Side-chain changes in a minibinder against YwnA

The target was the HTH-type transcriptional regulator YwnA, or the portion of it given here: MKKISSRFSVAVHILSLLALSPSPCTSEFIAESVKTNPVIIRRIIGKLKKAGLVNVRPGAGGAYLTKEKDKITLLDVYRAVEVVEEDELFHFHENPNPECPVGANIESVFRSKILQAQMVLERELSQVTLAQLVTEISEKTGSLES

The starting design was a minibinder of 66 residues: MTREELEFIFEDYIDFETDPREVMEDFSDEDLEEFKKIFEKYRDEYPERWRKFMRAYREFRRRRNQ

Co-folded model of the target and the binder:
């Protein structure tokens, strides 16, 4: 699995801040929360913008969501920031030895299992919205206690 | 920037085939030189990308020195 955790986790952190903030967030503000360089934040925001999830106000106005937080899934975010074909979250080795009985058949036998696993992963990521995530964050901070 | 941050940017640059000029705009002279050293370690893996980067690097350095 590629380095999913660094770009993906930072992207989710960015979007969570945007969803919780009443106003656009600057790359500098986001970078302080993430504990990284604003240049990295701007590059990830660029990918999120290309995916239609955020926009940026000109002149240091900051970033903001362009979709409702309940319409943004973790799968949307993953696809925005990782180099993965839309329907392919796992790589399967290609061109096994066709002269070997295992090599000749492993792809067909195993591929359906791998594809089902990919579908389950995609389904799970698609079922978690940014809204659900930020609600859980707010509950852990105690801000929703009665 | 730290070396880890520059390596993050390098991996992102390689994965997304970003225009090298866009990457350089955010770098200080020190960051640019350290990024070049990181890339140089992988020049044999990405020879076309390395040549494109070095063309942009030479042009970028000329502008900053003037």

The site on the target was mostly helical. It combined the hydrophobic Val39, Ile40 and Ile44 with the basic Arg7, Arg42, Arg43, Lys47 and Lys50, and also took in Ser6, Thr36, Asn37, Val81, Glu82 and Val83. All structures and outcomes came from computed predictions of the interface, and none was measured. Each mutant was made from, and compared with, the best design so far, called the parent.

D12Y, in the binder's first helix, was predicted to diminish binding and was dropped. It replaced a small acid with a bulky aromatic ring, but neither design could be placed reliably on the target, so no contact explained the result.

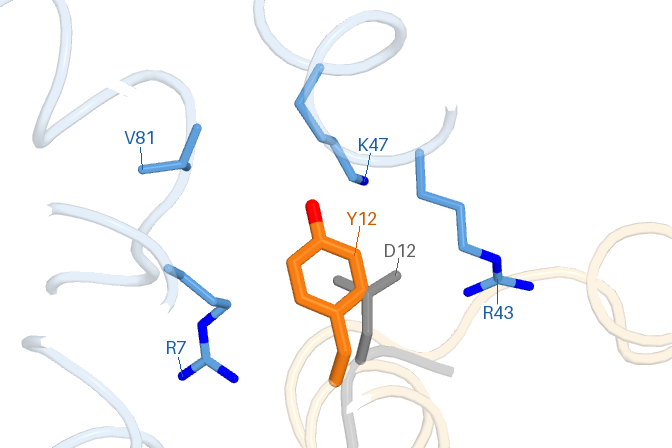
D12Y, with the old side chain in gray, the new one in orange, and target Arg7, Arg43, Lys47 and Val81 in blue. The close-ups each come from a single predicted structure, whose polar contacts are dashed; the text follows the consensus of the predictions, so the two can differ.

E11R/Y13F left predicted affinity about the same and was not kept. The mutant reversed one charge and removed a hydroxyl group in the first helix, and its position on the target remained uncertain.

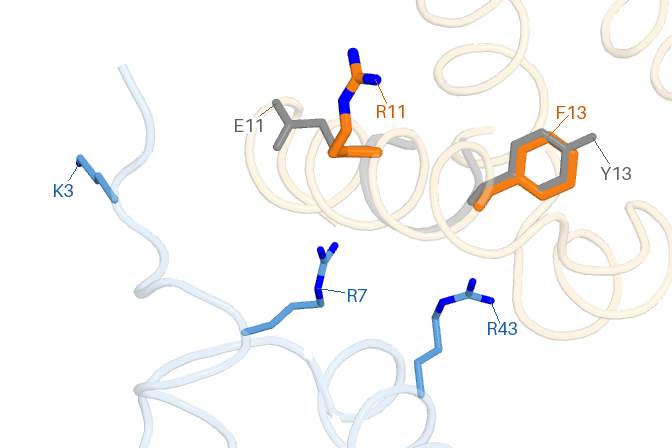
E11R/Y13F with target Lys3, Arg7 and Arg43.

M1R/F16L was inferior by the score, so the starting design remained the parent. Both changes lay in binder loops, one adding a positive charge and the other removing a ring. Without a dependable pose, neither could be singled out as the cause.

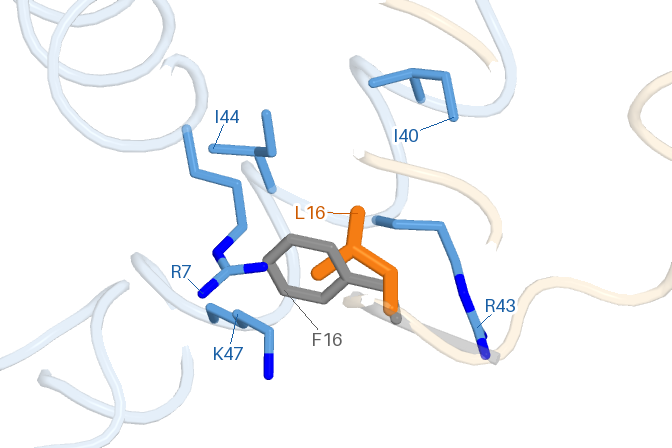
F16L with target Arg7, Ile40, Arg43, Ile44 and Lys47, the old binder overlaid on the new pose.

E11D made no appreciable difference to predicted binding and was set aside. The shorter acid in the first helix only grazed target Lys2 and Arg7, apparently too lightly to matter.

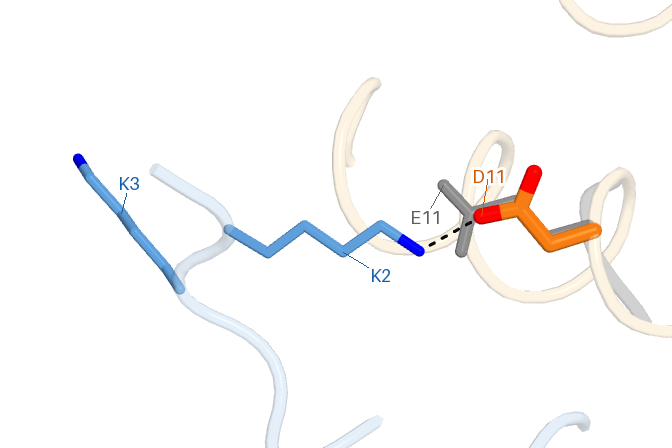
E11D with target Lys2 and Lys3.

D26E was predicted to boost binding, and this mutant became the parent. Where the starting design had no settled placement, Glu26 in the binder's second helix now rested against target Val39 and formed a salt bridge with target Arg42. Glutamate carries the same charge as aspartate on a chain one methylene longer, which plausibly let it reach the arginine while covering some of the valine.

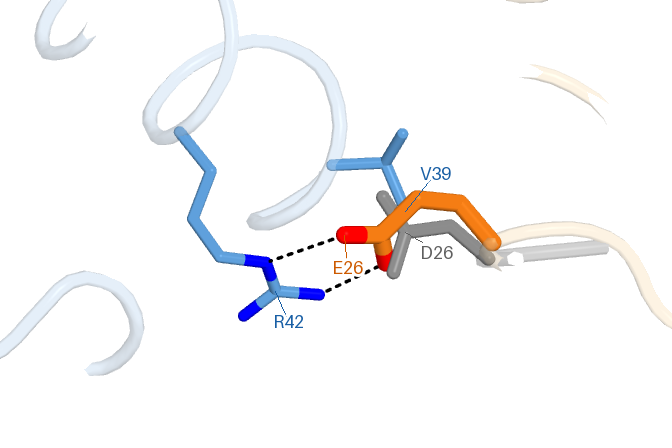
D26E with target Val39 and Arg42.

With F8W the modelled interface improved, and the change was carried forward. In the binder's first helix, Phe8 had lain against target Ser6, Arg7, Ile40 and Ile44. Trp8 kept the last three and met target Ile4 in place of Ser6. The larger indole probably covered this partly hydrophobic surface better, enough to outweigh a lost hydrogen bond from binder Glu5 to the backbone of target Asn37.

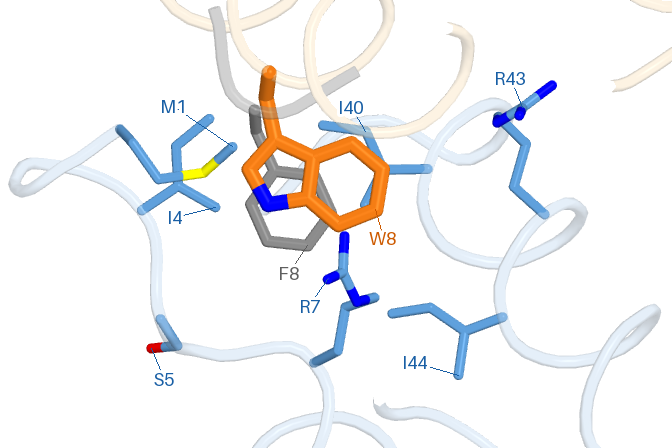
F8W with target Ile4, Arg7, Ile40, Arg43 and Ile44.

E4D was about level with the parent by the score and was not retained. Binder Glu4, early in the first helix, had only brushed target Lys3 and Ile4. Asp4 sat more firmly against that isoleucine, to no evident benefit.

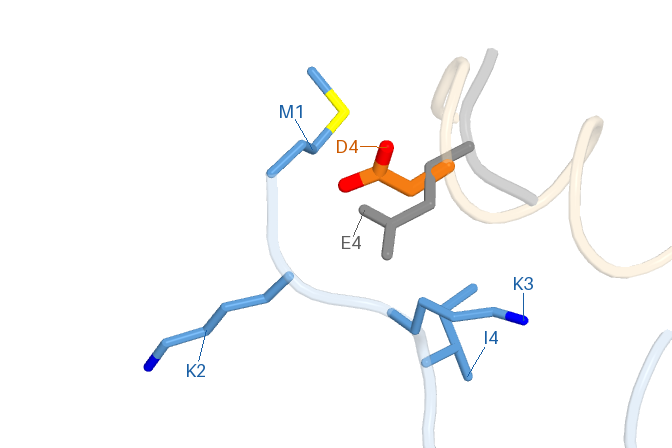
E4D with target Met1, Lys2, Lys3 and Ile4.

Predicted affinity decreased sharply with E26K, which was discarded. Binder Glu26 had touched target Val39 and paired with target Arg42, whereas the lysine mutant had no reliable pose. The likely reason was that charge reversal turned attraction to the arginine into repulsion.

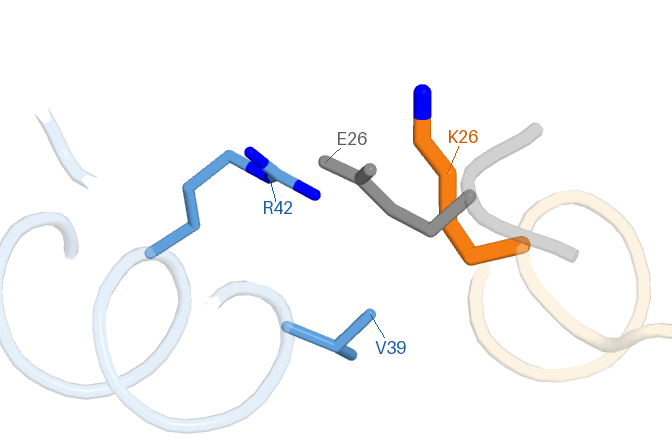
E26K with target Val39 and Arg42.

I9L/E17P was more likely to bind, by the model, and became the parent. In the first helix, binder Ile9 had contacted target Ile40 and Arg43, while Leu9 contacted Val39 and Ile40. Binder position 17, in a loop, made no consistent contact before or after. Target Arg43 also gained packing from binder Trp8 and a backbone hydrogen bond from binder Phe16. Leucine may have fitted the hydrophobic patch better, or proline may have stiffened the loop, but the two changes were not tested apart.

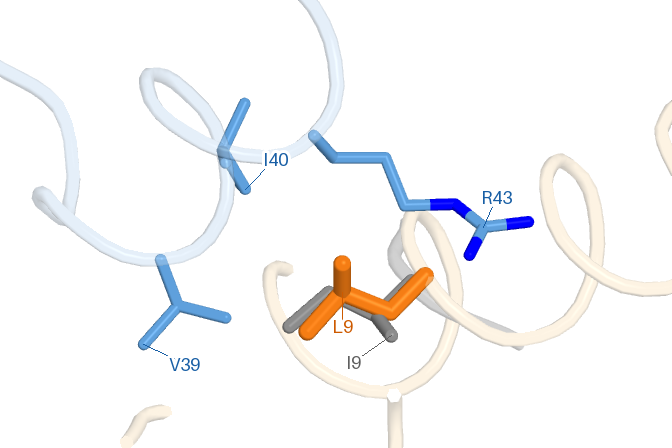
I9L with target Val39, Ile40 and Arg43.

The modelled interface deteriorated badly with E5K/E26I, and the parent stood. Binder Glu5 had leaned on target Asn37 and Ile40, and binder Glu26 on target Val39 and its salt-bridge partner Arg42. The mutant could no longer be placed with confidence. Removing two acids and adding a lysine presumably suited this basic site poorly, though each change's share was unknown.

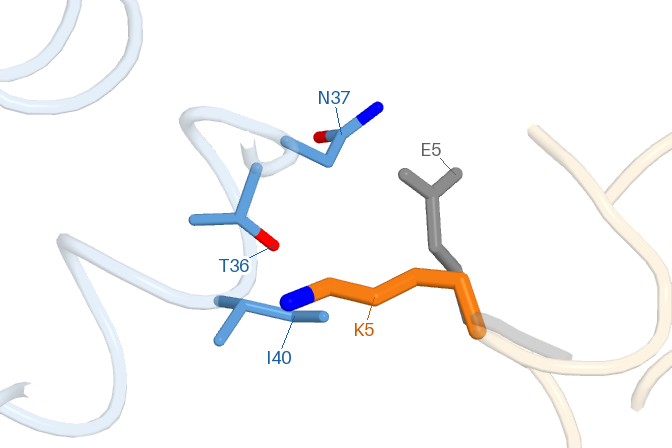
E5K overlaid on the parent's pose, with target Thr36, Asn37 and Ile40.

D12S/D15N was predicted to diminish binding greatly and was rejected. From the first helix, binder Asp12 had formed salt bridges with target Arg7, Arg43 and Lys47, while binder Asp15 paired with target Arg7 and touched Val83. With both acids neutralized, no dependable pose remained. Serine and asparagine can form hydrogen bonds, but they apparently could not stand in for negative charge within this basic cluster.

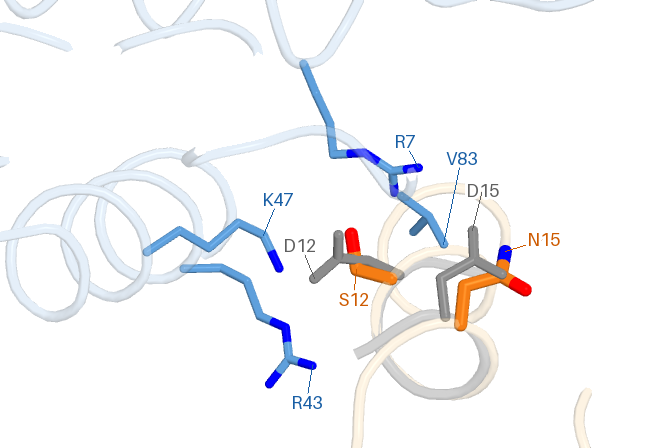
D12S/D15N overlaid on the parent's pose, with target Arg7, Arg43, Lys47 and Val83.

E5D/V23I increased predicted affinity, and both changes passed into the parent. Binder Glu5 had contacted target Asn37 and Ile40, and the shorter Asp5 kept its charge but touched only Ile40. Binder position 23, in the second helix, skimmed target Arg43 as either valine or isoleucine. These contacts did not explain the gain or show which change supplied it.

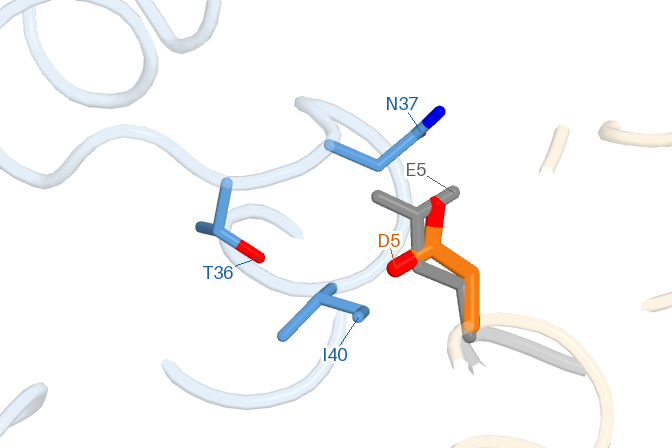
E5D with target Thr36, Asn37 and Ile40.

D12E was far inferior by the score and was dropped. Binder Glu12 lay against target Arg43 and Lys47 and kept salt bridges to both, but lost the one that aspartate had made to Arg7. The hydrogen bonds from binder Phe16 and Thr18 to target Arg43 also disappeared, as did the packing of binder Glu26 on target Arg42. Since the charge was unchanged, the extra length probably upset a closely fitted polar network.

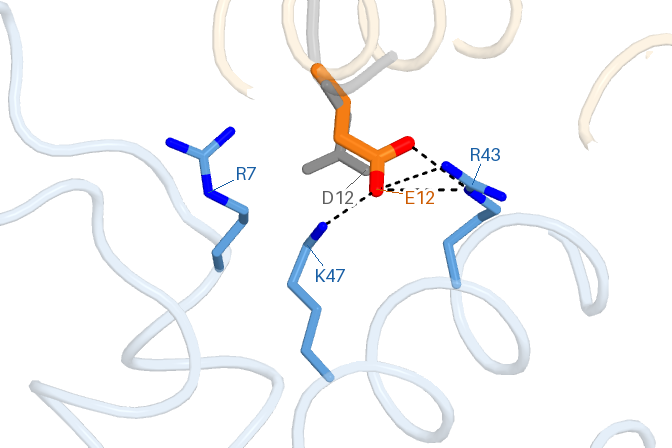
D12E with target Arg7, Arg43 and Lys47.

M1T/L9M was much less likely to bind, by the model, and was not kept. Binder Met1 had rested on target Asn37 and Val39, whereas Thr1 hardly reached Asn37. Binder Leu9, which in this parent touched target Val39, Ile40 and Arg43, gave way to a methionine that exchanged Arg43 for Asn37. Binder Ile23 settled against target Arg43, but that arginine lost its hydrogen bonds with binder Phe16 and Thr18. Either change, or both, could have done the damage.

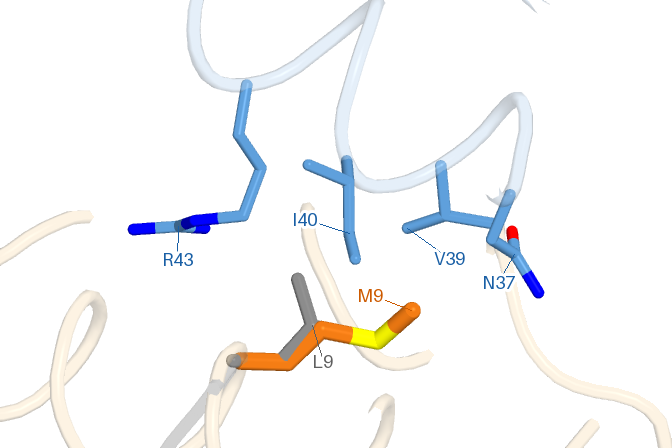
L9M with target Asn37, Val39, Ile40 and Arg43.

With D12N, predicted affinity decreased steeply, and the parent was retained. Binder Asn12 offered a hydrogen bond to target Lys47 in place of the salt bridges to Arg7, Arg43 and Lys47. Target Arg43 gained contact with binder Ile23 but lost the packing of binder Leu9 and the backbone hydrogen bond with binder Phe16. Asparagine is nearly the size of aspartate, so this position appeared to need the charge as well as the short side chain.

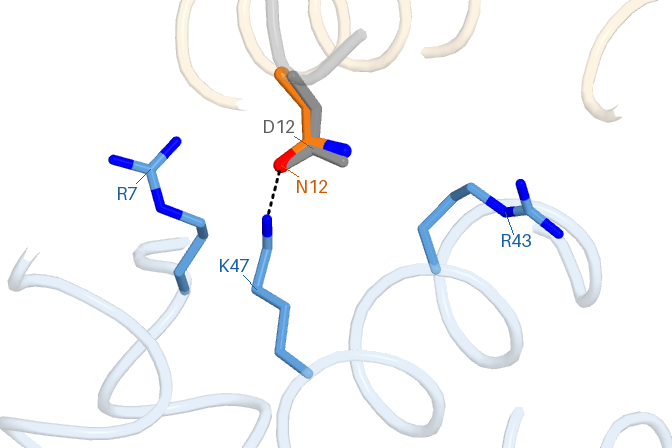
D12N with target Arg7, Arg43 and Lys47.

L9F made the modelled interface deteriorate and was discarded. Binder Phe9 kept leucine's contacts with target Val39 and Arg43 but lost Ile40. Around it, binder Met1 picked up target Ile40, and binder Phe27 replaced Glu26 against target Val39. The reshuffling suggested that a rigid ring fitted this spot less well than leucine did.

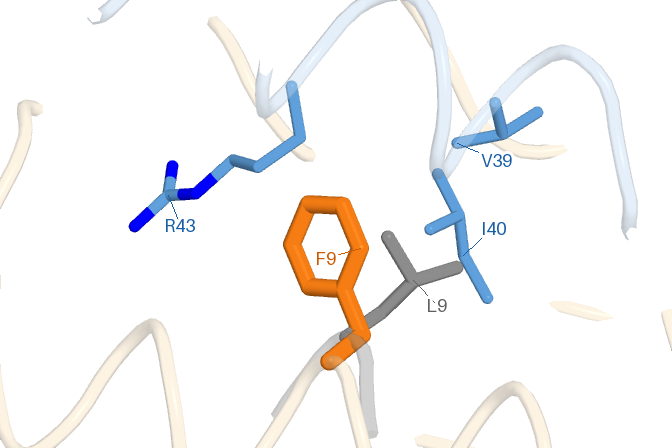
L9F with target Val39, Ile40 and Arg43.

D15L left predicted binding essentially unchanged and was not adopted. Binder Leu15 still touched target Val83 but gave up the salt bridge to target Arg7, against which binder Asp12 now packed. The charge at position 15 thus seemed dispensable, which pointed to Asp12 as the more serious loss in D12S/D15N.

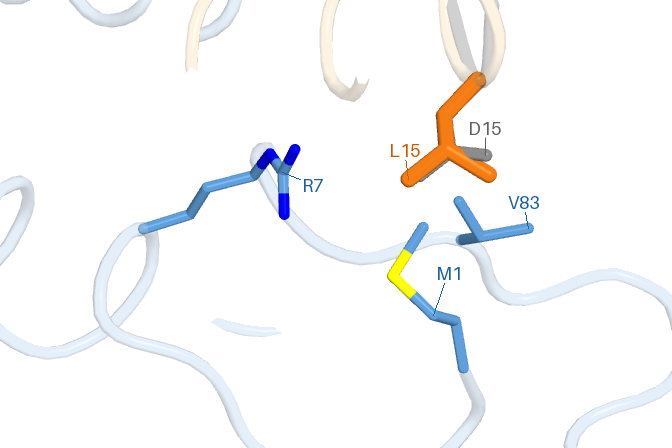
D15L with target Met1, Arg7 and Val83.

D5L/F16L was predicted to diminish binding severely and was rejected. Binder Asp5 had touched target Ile40, and binder Phe16 had nestled among target Arg7, Lys47, Glu82 and Val83 while making its backbone hydrogen bond to Arg43. The mutant had no trustworthy placement. The loss of an acid, of the broad aromatic surface, or of both may have been responsible.

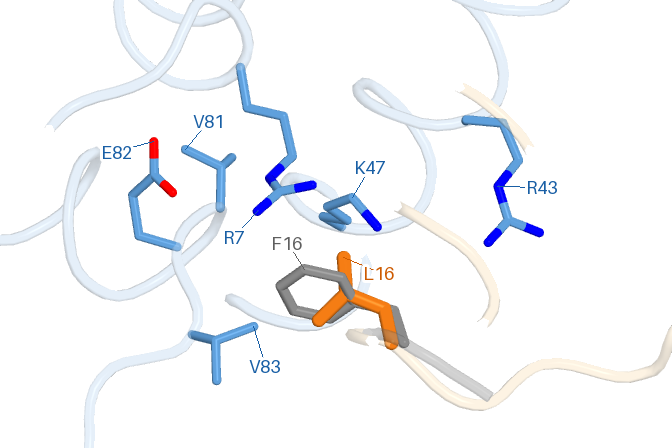
F16L overlaid on the parent's pose, with target Arg7, Arg43, Lys47, Val81, Glu82 and Val83.

The best design overall carried E5D/F8W/I9L/E17P/V23I/D26E. It was far superior to the start by the score, and its interface was predicted with confidence. Its sequence was: MTREDLEWLFEDYIDFPTDPREIMEEFSDEDLEEFKKIFEKYRDEYPERWRKFMRAYREFRRRRNQ

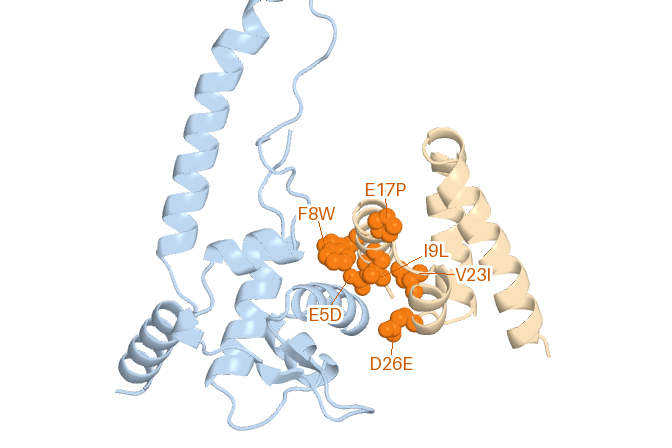
The whole final complex, with the target in pale blue, the binder in pale orange and the side chains that differ from the start as orange spheres.

Against this target, the predictions favored a hydrophobic center flanked by acids of particular lengths. Binder position 12 did best as aspartate, which bridged target Arg7, Arg43 and Lys47, while binder position 26 did best as glutamate, which paired with target Arg42. In the center, the model preferred tryptophan at binder position 8, which in the final design covered target Arg7, Ile40 and Ile44 and hydrogen bonded to Ser6. Beside it, leucine at position 9 lay on target Val39, Ile40 and Arg43.

The predicted interface was completed by binder Met1 on target Asn37 and Val39, binder Asp5 on target Ile40, and the ring of binder Phe16 near target Val83, although these positions were only ever changed alongside others. Binder Phe16 and Thr18 also hydrogen bonded to target Arg43, and binder position 15 accepted either aspartate or leucine. The predictions disfavored lengthening or neutralizing binder Asp12, placing lysine at position 26 or phenylalanine at position 9, and changes that cost target Arg43 its hydrogen bonds to the binder's loop.